Side-chain edits in a minibinder against a Prevotella Imm51 family immunity protein

The surface that the binder covers on this Prevotella Imm51 family immunity protein has two parts: an N-terminal helix bearing hydrophobic and basic side chains, and a tyrosine-bearing sheet bordered by acidic loops. The complexes are models, and every outcome is predicted from them rather than measured.

Target: MGNIFKAIKKRLSKRQRPSDGNGGLDVVEDSPYYPFSFLTNDRGEYVLALYADVEYKQDVFEDHELPGNGYDWEKLAKEYISRELPEADEQIGFDSEADMFYAYSEDENVLKQFIMGLKETCEDDDKLASLVENIDKEKICYD

Starting binder: QEEEEEEGLLYGFSKKQLKMFKRRLRLLRKEAKHSKGPGSKAIAALAEALLTAIDTGPPDIKITPDDLMRIIDELEEEFREEEERRRQ

Modelled complex:
Amino acid sequence: MGNIFKAIKKRLSKRQRPSDGNGGLDVVEDSPYYPFSFLTNDRGEYVLALYADVEYKQDVFEDHELPGNGYDWEKLAKEYISRELPEADEQIGFDSEADMFYAYSEDENVLKQFIMGLKETCEDDDKLASLVENIDKEKICYD
Amino acid sequence: QEEEEEEGLLYGFSKKQLKMFKRRLRLLRKEAKHSKGPGSKAIAALAEALLTAIDTGPPDIKITPDDLMRIIDELEEEFREEEERRRQ
Repeated sequence: MGNIFKAIKKRLSKRQRPSDGNGGLDVVEDSPYYPFSFLTNDRGEYVLALYADVEYKQDVFEDHELPGNGYDWEKLAKEYISRELPEADEQIGFDSEADMFYAYSEDENVLKQFIMGLKETCEDDDKLASLVENIDKEKICYD
Repeated sequence: QEEEEEEGLLYGFSKKQLKMFKRRLRLLRKEAKHSKGPGSKAIAALAEALLTAIDTGPPDIKITPDDLMRIIDELEEEFREEEERRRQ
């Protein structure tokens, strides 16, 4: 490990930046999209993010032996789009990692329509289970 | 009854503070990776190193919540400035 914090401080001081730094990443407060975070980024995109440590609907993923991580949520989201919102397929991009589901679009209304529909589906236990089952067809039980 | 932090790297942190700092760093790392700029790649690597240090840091190095908050603030500002230069 060494002195990673000292190394970072040294890097930052070498930049000779003014000490009046302001801002950071745009983070939207709690919203009707909770537990997803609806954000904007510095590239002019609208973003939906879900931190894995939120554990939203984890019991359903666990019932199917899935970690319920950002990759799982991305697969579930793509299936939802295929079933319910196919016109959005080319308008919503994904860049998820294990610890974060990450979806983005240049079209705010498309992304809002997507997340409201996805959340409604996730709040219906039978519909959610159907989506999760489709993610991992390798878990189909055989006699 | 509050869980005491491990003495060493993360002196004086509450669980809520650590969760918040880690989420800020995860978002910064993700946004920097998504940006794909060369300066942003360095910021993503620093955010990753900080996340690792928070989880597995050696007990002989101490940092306070104010120190970590300042570091995160400055990294976020550096990223914003890098992105603004790219958006001309």

Helix 1 of the 88-residue binder lies against the sheet, while helices 2 and 3 meet the target's N-terminal helix. Each variant is made from, and compared with, the best design so far. Edited residues belong to the binder, and their contact partners to the target.

Leu27Ser/Glu76Asp changes a helix 1 leucine that packs against target Leu39 and a helix 3 glutamate without a lasting contact. The variant is predicted to bind much worse. Ser27 only grazes Tyr51, and Asp76 grazes Asn22. A small polar side chain probably leaves the sheet's hydrophobic patch uncovered, although the two edits are not separated.

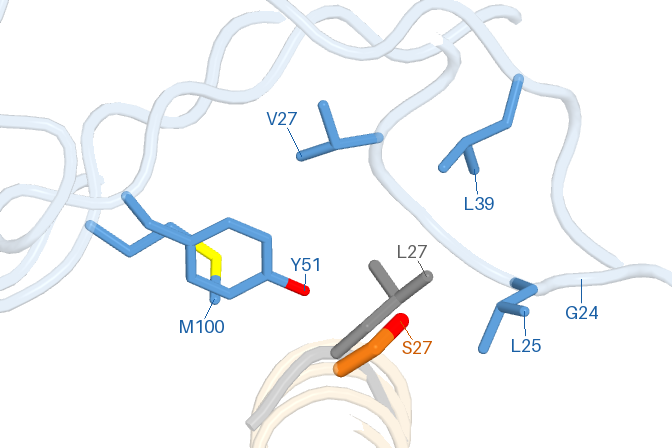
Leu27Ser near target Leu39, Tyr51 and Met100, with the old side chain gray, the new one orange and target residues blue. The close-ups each come from a single predicted structure, whose polar contacts are dashed; the discussion ignores those that don't recur across predictions.

In Arg29Lys/Thr56Ile/Arg87Ser, the original residues form a salt bridge with target Asp99, brush Met1 and hydrogen-bond to the Asp42 backbone, respectively. Predicted binding is essentially unchanged. Lys29 keeps the bridge and Ile56 still brushes Met1, while Ser87 drops a hydrogen bond that seems dispensable.

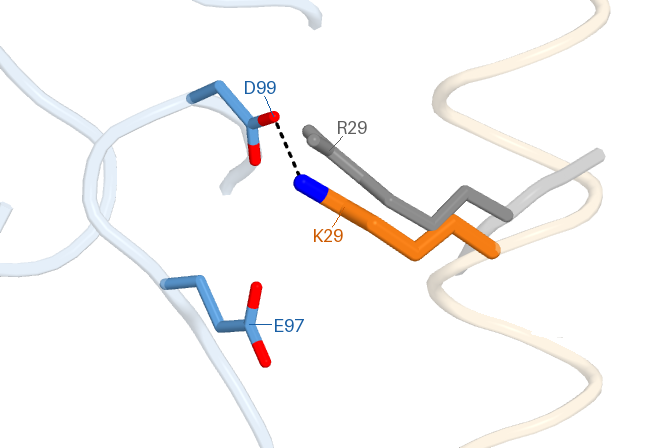
Arg29Lys beside target Glu97 and Asp99.

Leu27Phe/Asp67Gln/Glu78Thr alters the leucine on target Leu39 and two helix 3 acids, Asp67 paired with Lys9 and Glu78 with Arg11 and Arg15. A large predicted loss follows. Phe27 reaches Leu39, Val47 and Tyr102, but the binder shifts, those salt bridges disappear and binder Leu46 leaves the target helix. Either the added bulk or the missing charges could be responsible.

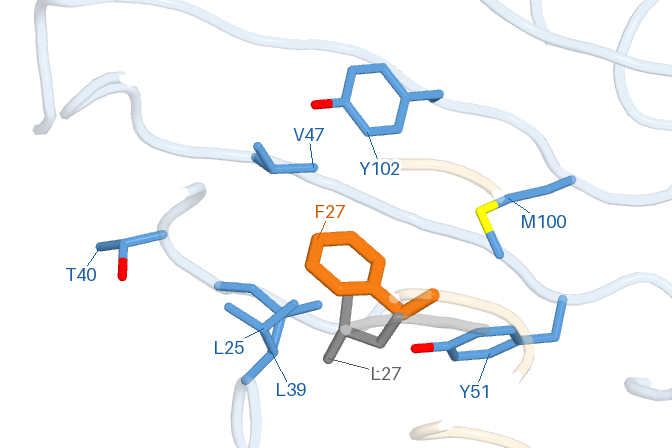
Leu27Phe among target Leu39, Val47 and Tyr102.

Leu27Trp/Leu50Phe enlarges the leucine on target Leu39 and a helix 2 leucine resting on Phe5 and Ile8. Binding is predicted to be far worse, and the binder cannot be placed reliably. The rings may be too large for spaces that fit leucine.

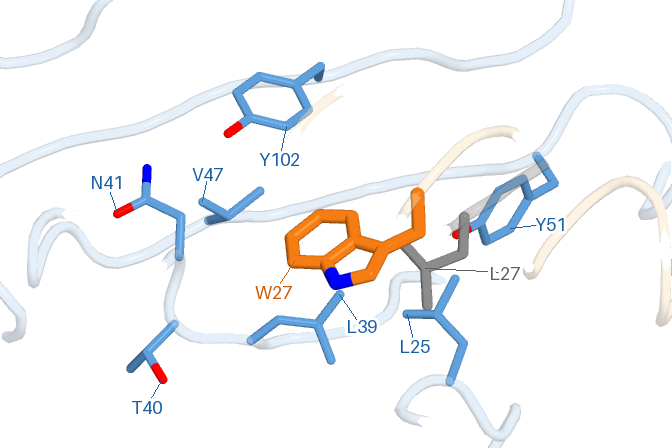
Leu27Trp near target Leu39, Tyr51 and Tyr102.

Glu31Asp/Lys33His/Asp67Asn replaces a hydrogen-bond partner of target Tyr102 and the salt-bridge partners of Glu97 and Lys9. The predicted loss is large, with no dependable binding orientation. Shortening one side chain and largely neutralizing two may weaken polar contacts on both parts of the surface.

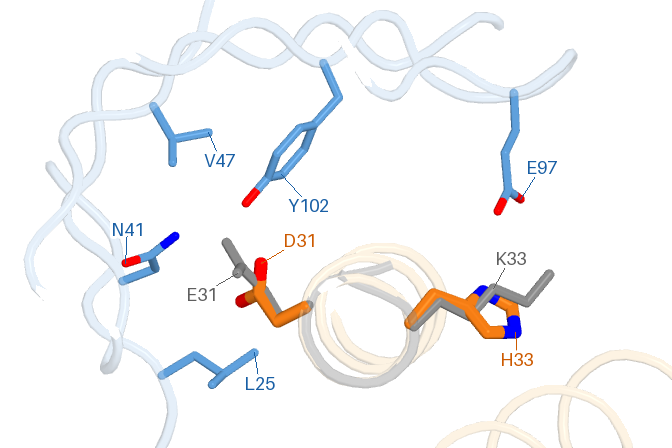
Glu31Asp and Lys33His, overlaid on the earlier pose, near target Tyr102 and Glu97.

Glu31Gln/Glu81Lys/Arg87Lys changes the same partner of target Tyr102, a helix 3 glutamate bridging Arg15 and Arg17, and the arginine bonded to the Asp42 backbone. This variant is predicted to bind about as well. Gln31 packs against Asn41 and Tyr102, and Lys87 keeps the backbone bond. Lys81 puts a positive charge near Arg15, suggesting that the bridges there matter little.

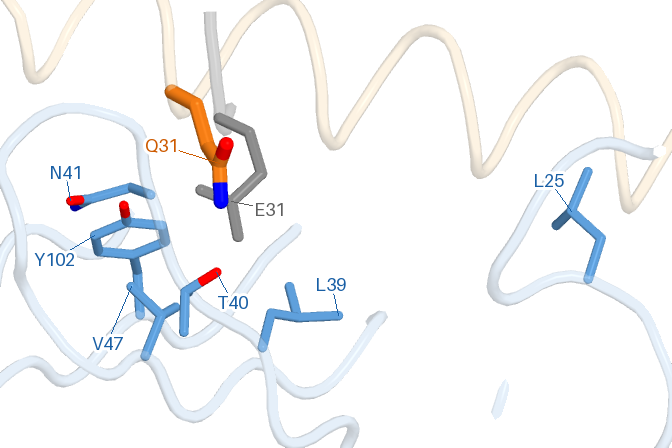
Glu31Gln beside target Asn41 and Tyr102.

Arg23His/Leu46Glu/Arg80Ala alters three different contacts. In helix 1, Arg23 packs and hydrogen-bonds with target Tyr51 and pairs with Asp53; in helix 2, Leu46 lies on Ile8 and Arg11; in helix 3, Arg80 skims nearby loops. The variant is predicted to bind much worse and has no reliable placement. Histidine lacks arginine's reach and steady charge, a plausible but unisolated cause.

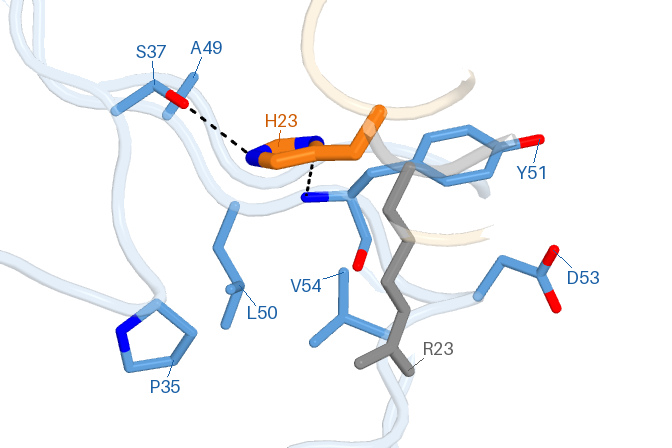
Arg23His near target Tyr51 and Asp53.

Leu68Asp/Phe79Ser/Arg85Phe falls in helix 3, where Leu68 grazes target Phe5, Phe79 grazes Asp42 and Arg85 has no regular partner. The result is a predicted loss. None of the new residues holds a contact, yet the binder shifts, losing some packing on Ile4, Phe5 and Arg11. The two hydrophobic residues may have supported the binder's own fold.

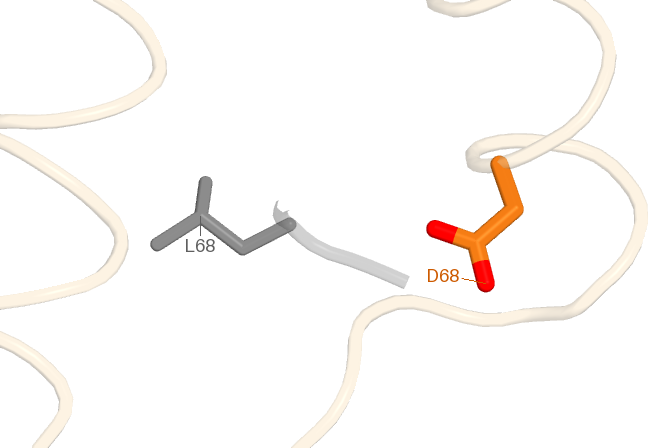
Leu68Asp, with the earlier binder overlaid on the variant's pose and no target residue close enough to draw.

Ser35Thr/Glu77Gly changes a loop serine lightly touching target Arg43 and a helix 3 glutamate skimming Arg17, Gly21 and Asn22. Predicted binding holds level. Both light contacts fade, apparently at little cost.

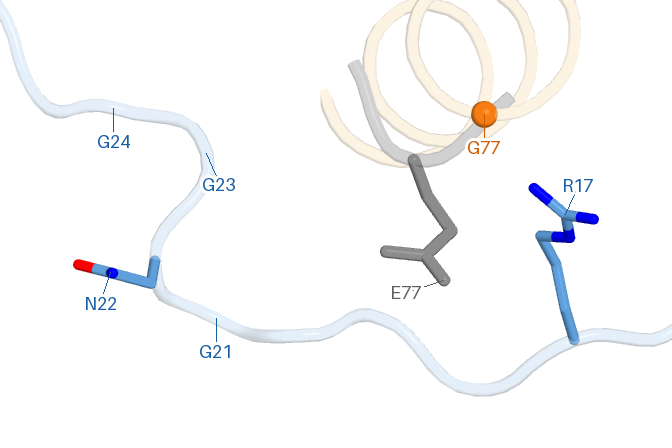
Glu77Gly near target Arg17, Gly21 and Asn22.

Leu46Glu/Met69Arg/Glu74Phe replaces the leucine on target Ile8 and Arg11, a helix 3 methionine with no stable contact, and a glutamate lying against Leu12. It is predicted to bind better and becomes the best design so far. Phe74 spreads across Ile8, Arg11, Leu12 and Arg15, while Glu46 pairs with Arg11 and packs against Ile4 and Ile8; Arg69 merely grazes Gly21. An aromatic ring and an adjacent acid plausibly suit this hydrophobic, basic helix, though neither is tested alone. Leu46Glu now seems less likely to explain the earlier loss.

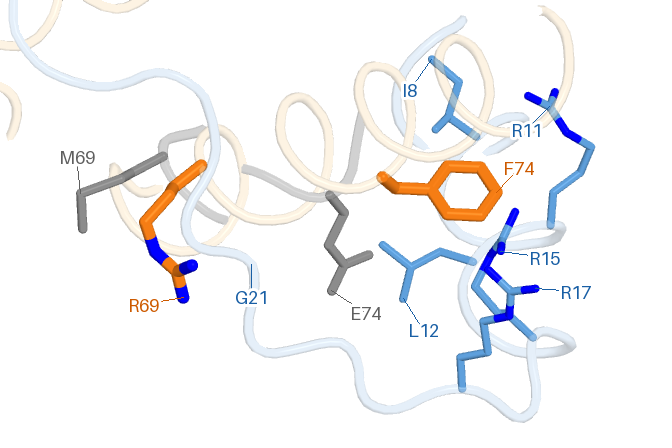
Glu74Phe and Met69Arg near target Ile8, Arg11, Leu12, Arg15 and Gly21.

Leu75Tyr/Glu81Asp changes a helix 3 leucine now packed against target Ile8 and the glutamate paired with Arg15. Binding is predicted to be worse. Tyr75 only brushes Arg11, Asp81 has no lasting partner, and helix 2 loses some packing on Ile4. Since position 81 tolerated lysine, a poorly fitting tyrosine is the likelier cause.

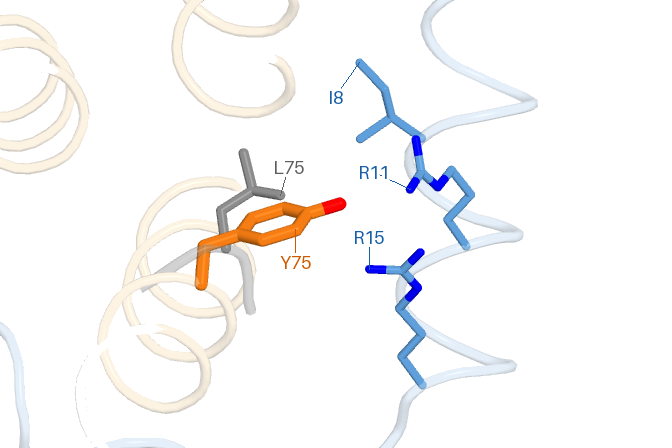
Leu75Tyr near target Ile8, Arg11 and Arg15.

Arg26Ile/Asp60Glu/Arg80Ala replaces a helix 1 arginine paired with target Asp53, a loop aspartate without a partner, and the arginine grazing Asp42. The outcome is a predicted gain, and all three edits are carried forward. Ile26 packs against Tyr51, Asp99 and Met100, and binder Arg29 gains a bridge to Glu97; Glu60 and Ala80 hold no contacts. Covering this hydrophobic patch may be worth more than the exposed salt bridge. With Leu46Glu and Arg80Ala both accepted, suspicion for their earlier loss falls on Arg23His.

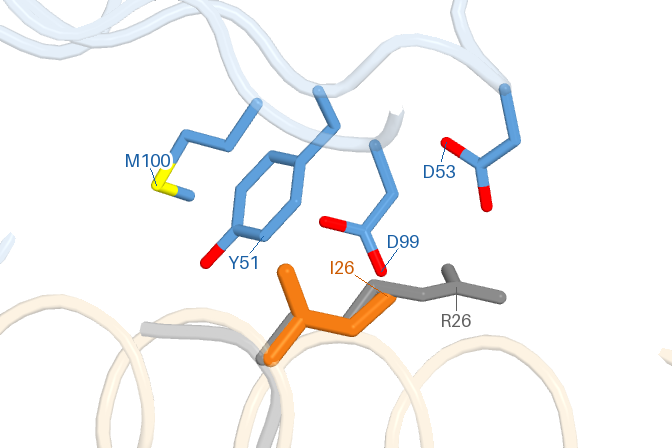
Arg26Ile among target Tyr51, Asp53, Asp99 and Met100.

Lys33Asn/Leu50Ala/Arg87Glu alters the salt-bridge partners of target Glu97 and Asp42, along with the leucine covering Ile4, Phe5 and Ile8. This variant is predicted to bind worse. Both bridges go, and Ala50 scarcely reaches Ile4 and Phe5. Lost hydrophobic packing and less favorable charge near the acidic loops could both contribute.

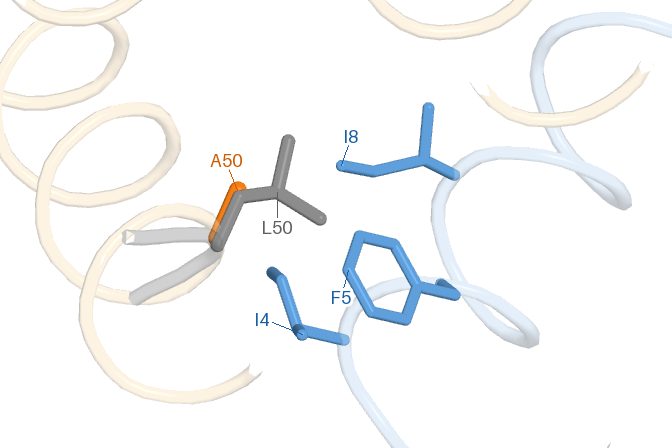
Leu50Ala facing target Ile4, Phe5 and Ile8.

Glu77Asp/Glu81Asp shortens one glutamate hydrogen-bonded to target Ser19 and another bridging Arg15 and Arg17. No appreciable change is predicted. Asp77 only grazes Arg15, while Asp81 keeps its bridge to that arginine. This edge again looks tolerant, which further implicates Leu75Tyr in the earlier pairing with Glu81Asp.

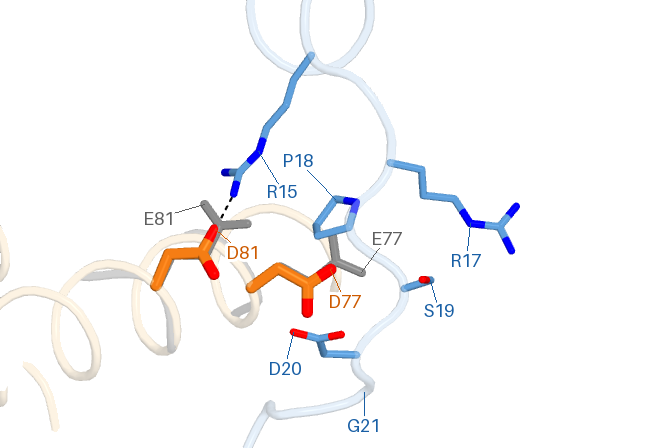
Glu77Asp and Glu81Asp beside target Arg15, Arg17 and Ser19.

His34Tyr/Glu76Val replaces a helix 1 histidine that hydrogen-bonds to target Glu45 and Asp95 and packs against Tyr102 and Tyr104, plus a glutamate skimming Gly23 and Gly24. The predicted loss is large. Tyr34 retains only Asp95, Val76 has no steady partner, and other helix 1 contacts with Tyr51 and Tyr102 lapse. Histidine's compact ring probably fits better between the acids, although both variants that edit position 76 also lose.

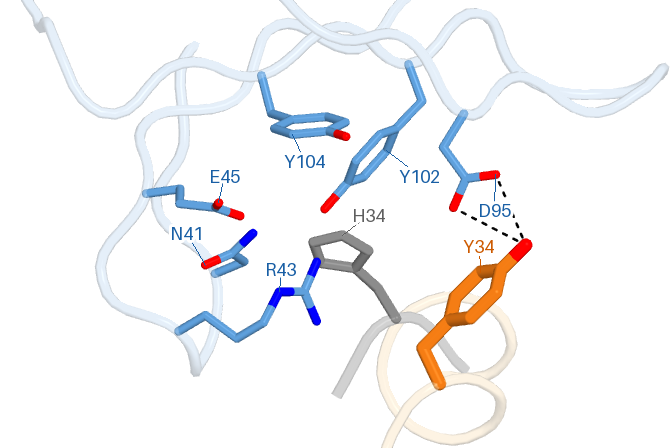
His34Tyr among target Glu45, Asp95, Tyr102 and Tyr104.

Asp55Gln/Glu83Ile changes a helix 2 aspartate with no regular contact and a helix 3 glutamate lying against target Asp42. The variant is predicted to bind better, and both edits are kept. Ile83 still packs against Asp42, which gains a hydrogen bond from binder Ser35, while Gln55 remains without a partner. Removing an acid beside an acid may relieve repulsion, but binder Glu31 now approaches Asp42, so the contacts explain the gain only partly.

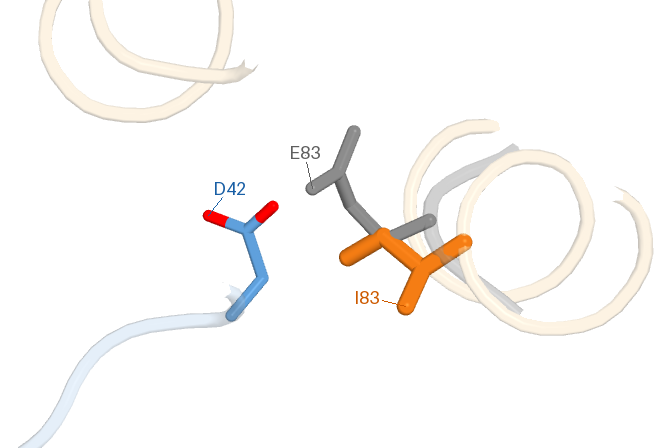
Glu83Ile beside target Asp42.

This last variant is the best overall and is predicted to bind much better than the start, with a confidently modeled interface. It carries Arg26Ile/Leu46Glu/Asp55Gln/Asp60Glu/Met69Arg/Glu74Phe/Arg80Ala/Glu83Ile.

Final binder: QEEEEEEGLLYGFSKKQLKMFKRRLILLRKEAKHSKGPGSKAIAAEAEALLTAIQTGPPEIKITPDDLRRIIDFLEEEFAEEIERRRQ

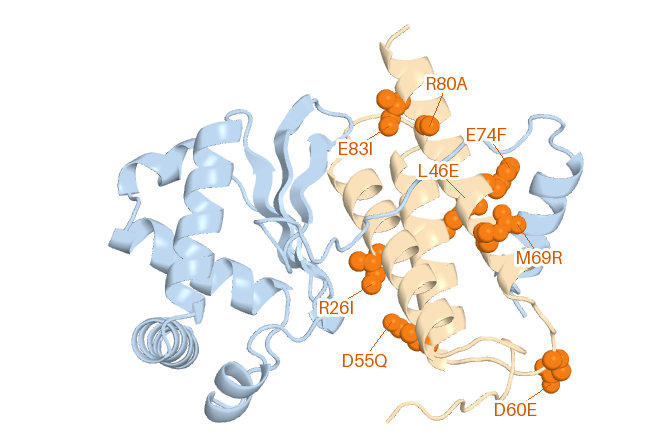
The final complex, with the target pale blue, the binder pale orange and side chains that differ from the start as orange spheres.

Against the target's sheet, the predictions favor aliphatic binder residues, Ile26 and Leu27, near target Tyr51 and Met100, with His34 between Glu45 and Asp95. Around them, binder Arg23, Arg29, Lys30 and Lys33 meet the acids Asp53, Asp95, Glu97 and Asp99, though Lys30 is never varied. Against the N-terminal helix, they favor binder Leu50, Leu75 and an aromatic Phe74 over the hydrophobic face, flanked by Glu46, Asp67 and Glu78 pairing with target Arg11 and Lys9. Beside target Asp42, they favor an uncharged residue at binder position 83.

Because edits come in groups, these assignments are inferences. Binder positions 77 and 81 appear permissive. The predictions argue against shrinking or enlarging Leu27 and Leu50, placing tyrosine at 34 or 75, removing the charges at 23, 33 or 67, and making Leu68 and Phe79 polar.